The starting design was a 65-residue minibinder against the bacterial flagellar protein FliS.

Target sequence: MSINSMGYEAYRKTQIQTADQGSLILMCYDGAINSLKKAREAQQEHDYQTRAHALGKAQNILWELTNSLNHSAGEIADNLESLYNYMIRRIVDAGYHNSIEPIDEVISYLQELKGSWEQIIKKSS

Starting binder: MAEKVIELFEKYGFKPNEVVSPKKFRKALGRLVLRPGLLTWEEIEKLPPRLRKIVIEAVEEVAKE

Modelled complex:
Amino acid sequence: MSINSMGYEAYRKTQIQTADQGSLILMCYDGAINSLKKAREAQQEHDYQTRAHALGKAQNILWELTNSLNHSAGEIADNLESLYNYMIRRIVDAGYHNSIEPIDEVISYLQELKGSWEQIIKKSS
Amino acid sequence: MAEKVIELFEKYGFKPNEVVSPKKFRKALGRLVLRPGLLTWEEIEKLPPRLRKIVIEAVEEVAKE
């Protein structure tokens, strides 16, 4: 019985096509945006436990996006990494200072980036 | 800061697979689902079949680790 499953598994796994990856990246962006909106709402309600969980979720999404970058793509990957790291620092800052401004700033950046990804996905279909 | 990234996307016309590594992103998706945060199981079931299969396979791959 053949047990060369590692090579077979790599060959057989569903490959992420360009359009599919774009859609899944948008899903990650929406997840982060929604978590930040939830954190903003929770702060207005003085629900700091929900706020902390929502900020943490957004941080985790951004961290995973950062770790998924292909630095062989050059300047675009380097700039995305810098921007994602800045956003993470702003989320941490919002948590430490109980402030809304950094939350809104990160939402704004994510919405702009989402628009750019949407354009790329449309063009690459 | 975001303006520079947008400019680069427009200038070079990158594809998602060129900027984001498919192998690394697959693992990222699996972790984000297993650690409650990105998608609930109900949301995964609503995805188009091809996307749902990709996410489920990513979760299974991470769960074996």
């Amino acid at each position: 019985m053949s047990i060369n499953s590692m090579g077979y598994e790599a060959y057989r796994k569903t490959q992420i096509q360009t359009a599919d990856q774009g859609s899944l990246i948008l899903m990650c962006y929406d997840g982060a945006i929604n978590s930040l909106k939830k954190a903003r709402e929770a702060q207005q309600e003085h629900d700091y436990q929900t706020r902390a969980h929502a900020l943490g979720k957004a941080q985790n999404i951004l961290w995973e996006l950062t770790n998924s970058l292909n630095h062989s793509a050059g300047e675009i990957a380097d700039n995305l990494e810098s921007l994602y790291n800045y956003m993470i620092r702003r989320i941490v800052d919002a948590g430490y200072h109980n402030s809304i401004e950094p939350i809104d700033e990160v939402i704004s950046y994510l919405q702009e980036l989402k628009g750019s990804w949407e354009q790329i996905i449309k063009k690459s279909s | 800061m975001a303006e520079k990234v947008i400019e680069l996307f427009e200038k070079y016309g990158f594809k998602p697979n060129e900027v984001v590594s498919p192998k690394k992103f697959r693992k990222a998706l699996g972790r984000l689902v297993l650690r409650p945060g990105l998608l609930t199981w109900e949301e995964i079931e609503k995805l188009p079949p091809r996307l749902r299969k990709i996410v489920i396979e990513a979760v299974e791959e991470v769960a074996k680790e």

The binder's first helix laid V5, L8 and F9 across a largely hydrophobic target surface including I76, L113 and W117. A loop then made backbone hydrogen bonds to target Q21, S68 and N70. Helix 2 set F25 against target L24 and I25, and helix 4 lay along target T14 and D20.

All structures and binding changes here were computed, not measured. Each trial mutated the best design so far, called the incumbent, and was judged against it.

## Trial 1

With P16Q/N17Q/F25H/A28G, the predicted hold on FliS was far looser. Binder P16 and F25 had supplied nonpolar packing, N17 had hydrogen-bonded to target T18 and Q21, and A28 had touched target E64. The variant could not be placed reliably. Added polarity and a more flexible backbone may both have hurt.

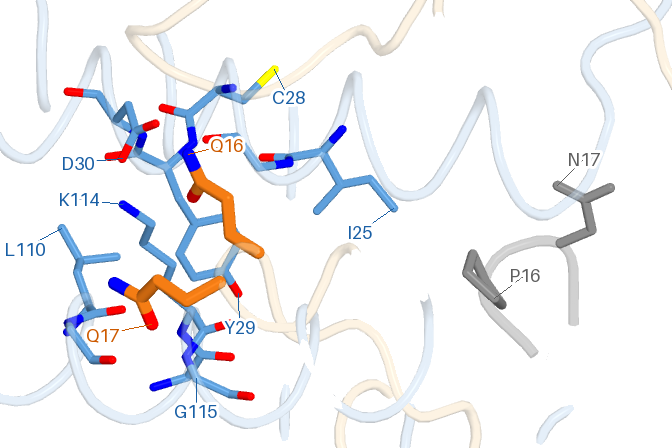
P16Q/N17Q overlaid on the earlier pose, with old side chains gray, new ones orange and target residues, including I25 and L113, blue. In every panel, a dashed line is a polar contact in that particular model; the text follows the consensus of the predictions, so the two can differ.

## Trial 2

L8Y/N17H left predicted affinity about as it was, and the incumbent stayed. In helix 1, tyrosine traded contact with target N79 for a hydrogen bond to E75. In the loop, histidine kept the bond to target T18 but lost those to I16 and Q21. Gains and losses may have balanced.

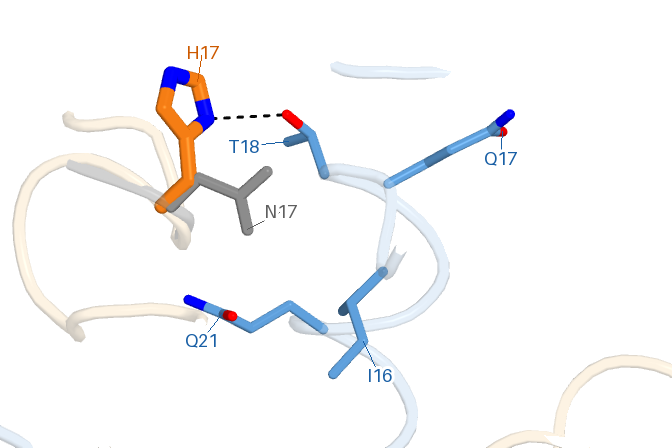
N17H beside target I16, Q17, T18 and Q21.

## Trial 3

Modelled affinity fell sharply following S21A/L32F/L47Y/K64T. Binder S21 had bonded to target S68 through its backbone, L32 had nestled against target N60, I61 and E64, and L47 had met target M27. Binder K64 had no lasting partner. Aromatic rings might have crowded the leucine sites, but no dependable pose emerged to support that idea.

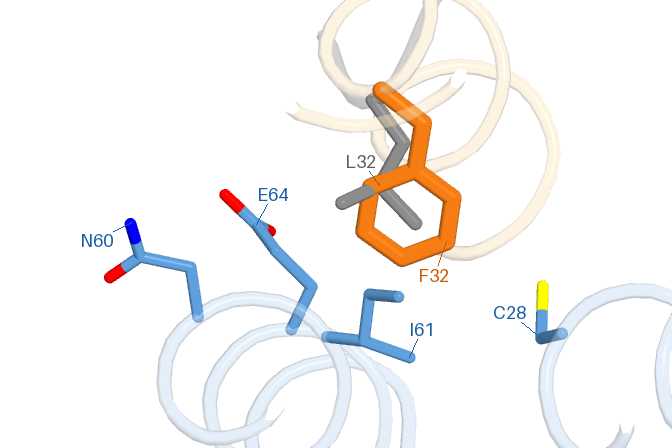
L32F with target C28, N60, I61 and E64.

## Trial 4

The model suggested that V19W/R50Y left affinity lower than before. The loop tryptophan kept the backbone bond to target N70, but both it and binder V20 lost contact with target W117, perhaps because the ring was too bulky. In helix 4, neutral tyrosine still touched target D20 but could not replace arginine's salt bridge.

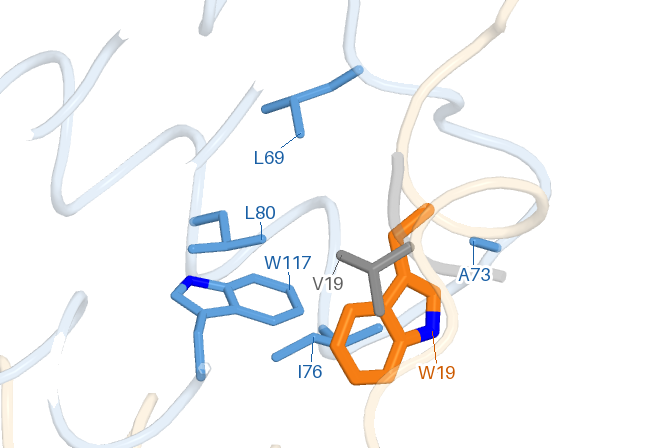
V19W among target L69, A73, I76, L80 and W117.

## Trial 5

Had L32S/V55F been adopted, FliS would have been held more weakly, according to the prediction. Small, polar serine gave up leucine's packing against target N60, I61 and E64, a plausible cause. Binder V55 had only grazed target L24, and phenylalanine found no stable partner. New contacts elsewhere apparently did not compensate.

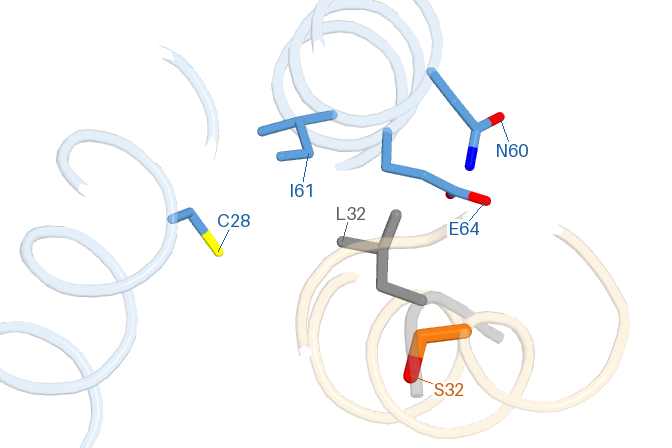
L32S near target C28, N60, I61 and E64.

## Trial 6

The V20S/R26V/A28K/L51M variant performed far worse than the incumbent in the model. Its placement was too uncertain to read new contacts. It removed the valine resting on target I25 and W117 and the arginine bonded to the target T14 backbone, and altered residues facing target E64 and L24. No single mutation could be blamed.

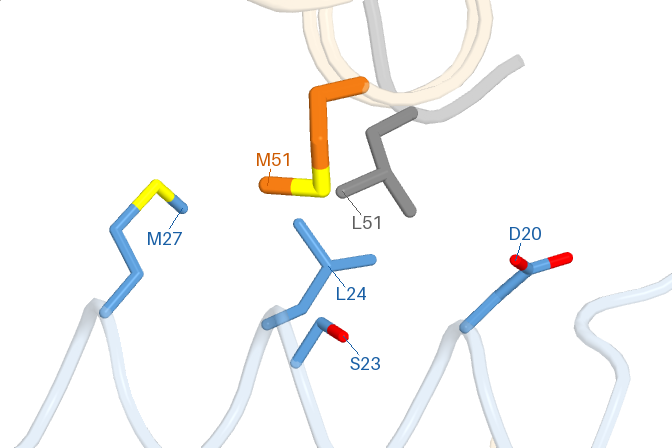
L51M overlaid on the earlier pose, with target D20, S23, L24 and M27.

## Trial 7

V20L/K64Y made the computed hold neither appreciably tighter nor looser, and was not kept. Leucine preserved the loop's backbone bond to target Q21 and its packing against I25 and S68, while exchanging target W117 for L69. The site seemed to accept a slightly larger aliphatic group. Binder position 64 remained unengaged.

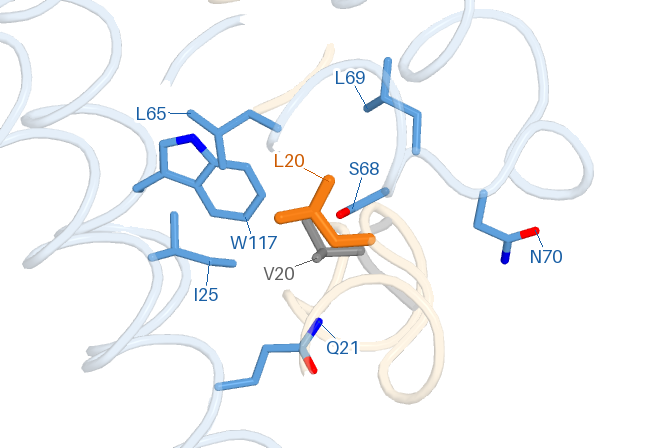
V20L among target Q21, I25, S68, L69 and W117.

## Trial 8

R35K/E61D improved predicted affinity, and this variant became the incumbent. Lysine gave up arginine's salt bridge to target E64, while aspartate in helix 4 formed one with target K13 that glutamate had not made. The shorter acid may have positioned its charge better, although the mutations were not tested separately.

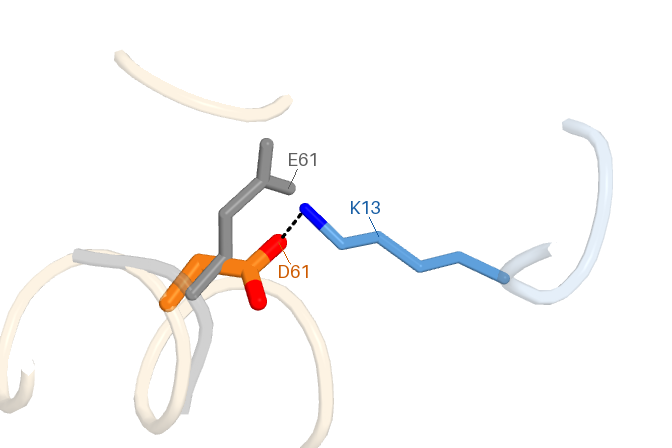
E61D beside target K13.

## Trial 9

Relative to the new incumbent, computed affinity dropped steeply following G37P/I54L. Proline retained the loop's backbone bond to target K57, and leucine in helix 4 kept target I16 and D20 while losing T14. These modest contact changes did not explain so large a drop. Proline may have strained a backbone shape that glycine adopted easily.

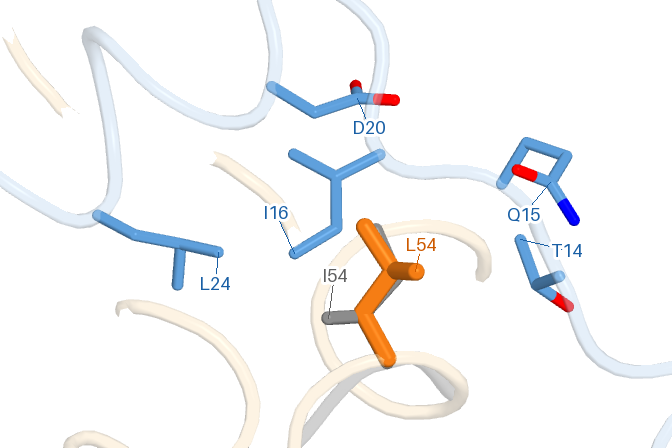
I54L with target T14, I16, D20 and L24.

## Trial 10

The model put affinity lower after L51Y/D61E. In helix 4, tyrosine gained a hydrogen bond to target S23 but lost leucine's hydrophobic contact with L24. Restoring glutamate at binder position 61 removed the bridge to target K13, consistent with side-chain length mattering there even when charge was unchanged.

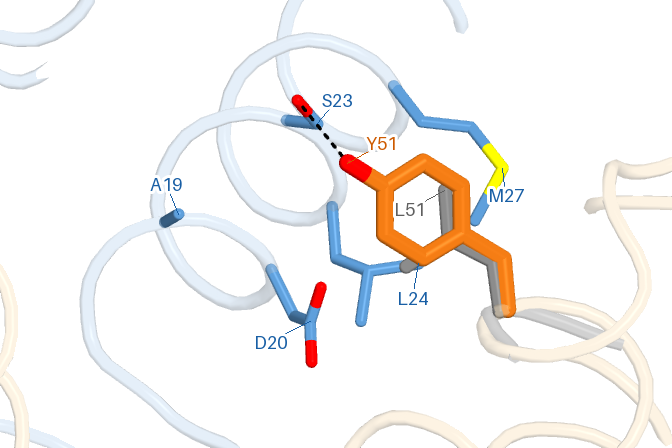
L51Y near target D20, S23, L24 and M27.

## Trial 11

Adopting K4H/A28K was expected to leave the target more weakly held. In helix 1, histidine replaced a salt bridge to target E75 with a hydrogen bond. Binder K28 gained a bridge to target E64, but binder R31 lost its own. The added charge thus seemed to compete for an acid that already had a partner.

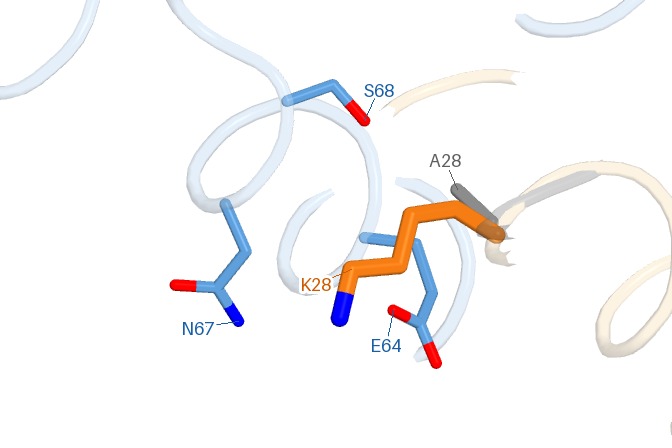
A28K beside target E64, N67 and S68.

## Trial 12

The A2P/N17D/R50K/I54L variant outperformed the incumbent in predicted binding and replaced it. At the start of helix 1, where its rigid ring is generally tolerated, proline extended contact from target Y109 to E112 and L113. Binder D17 hydrogen-bonded to target T18 instead of I16 and Q21, binder K50 preserved the bridge to target D20, and binder L54 reached target L24.

Broader nonpolar packing may have helped, though credit could not be assigned. The presence of I54L here also made G37P the likelier culprit in trial 9.

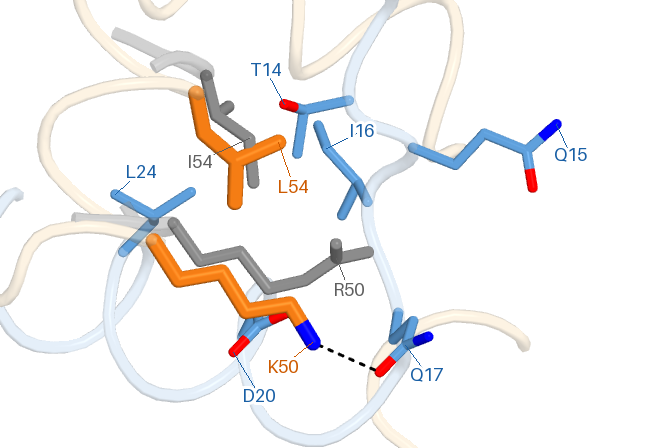
I54L and R50K with target T14, I16, Q17, D20 and L24.

## Trial 13

P16I/K24S/R31H/L32Q greatly loosened the modelled grip. Isoleucine lost the loop proline's backbone bond to target Q21 and its contact with W117. In helix 2, serine still touched target S68, histidine met target E64 without a salt bridge, and glutamine put a polar group against target I61. Several losses probably added up.

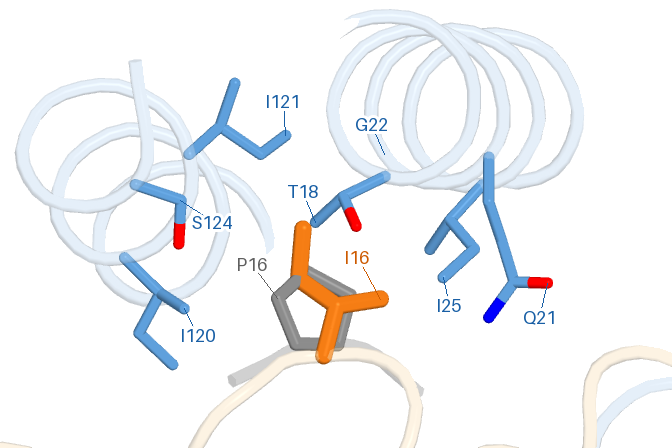
P16I among target T18, Q21, G22, I120 and I121.

## Trial 14

Predicted affinity was roughly maintained following S21D/K53E, so the incumbent stood. Aspartate kept the loop's bond to target S68, which ran between backbones and did not directly involve the side chain. Glutamate in helix 4 gained a hydrogen bond to target T14, without evident net benefit.

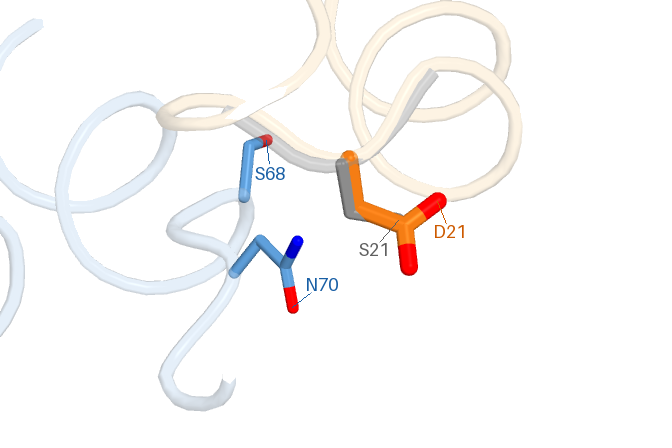
S21D beside target S68 and N70.

## Trial 15

With E3K/P36D adopted, FliS was expected to be held more tightly, and both mutations were carried forward. At the end of helix 2, proline's contact with target K57 gave way to an aspartate that touched and hydrogen-bonded to target N60. That bond offered a plausible explanation. Binder position 3 made no persistent contact before or after, but its charge reversal could have contributed indirectly.

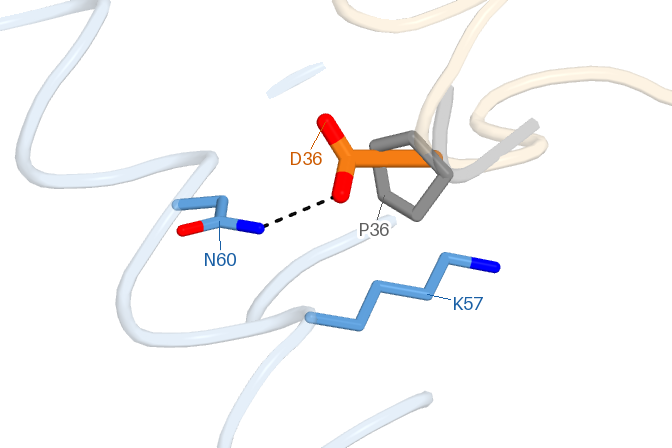
P36D with target K57 and N60.

## Trial 16

The model indicated that P22H/R26F lowered affinity. Early in helix 2, histidine added a hydrogen bond to target Q21. Phenylalanine removed a positive charge near target K13 and settled against target G7, Y8 and Y11. However, it surrendered arginine's packing against target K13 and I16 and its bond to the T14 backbone, which may have mattered more.

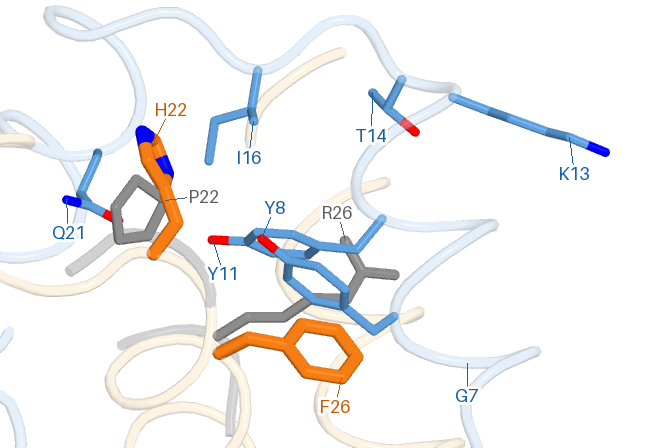
P22H/R26F with target Y8, Y11, K13, T14, I16 and Q21.

## The resulting design

The best design came from trial 15 and carried A2P/E3K/N17D/R35K/P36D/R50K/I54L/E61D. Its predicted binding was far better than that of the start, and its interface was modelled with confidence.

Final binder: MPKKVIELFEKYGFKPDEVVSPKKFRKALGRLVLKDGLLTWEEIEKLPPKLRKLVIEAVEDVAKE

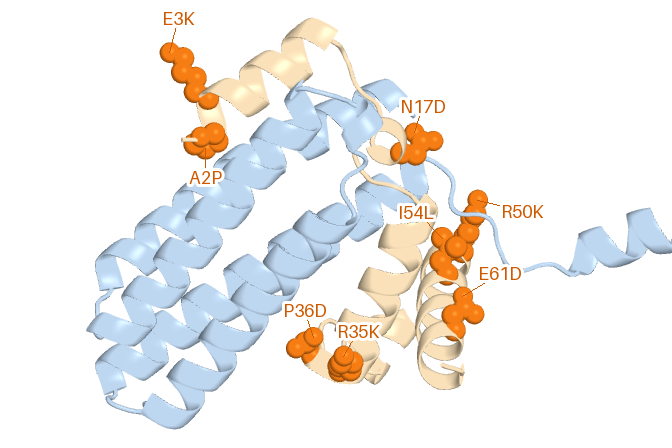
The final complex, with FliS pale blue, the binder pale orange and side chains that differ from the start as orange spheres.

The predictions favored a binder with an extended nonpolar face. In helix 1, P2, V5, L8 and F9 covered the target from Y109 and L113 to I76 and W117. The loop suited proline at 16, valine at 19 and valine or leucine at 20, with its backbone bonded to target Q21, S68 and N70. Binder F25, L51 and L54 gathered around target L24, while binder L32 covered target I61.

Around that face, the favored design matched polar groups to specific partners. Positive side chains at binder positions 4, 31 and 50 paired with target E75, E64 and D20, respectively. Aspartates at 17, 36 and 61 met target T18, N60 and K13, and binder R26 bonded to the target T14 backbone.

Because mutations always came in groups, the warnings remained inferences. The predictions disfavored variants with polar replacements at binder positions 20, 25 or 32, bulky aromatics at 19, 26, 32, 50 or 51, proline at 37, or a lysine at 28 competing for target E64.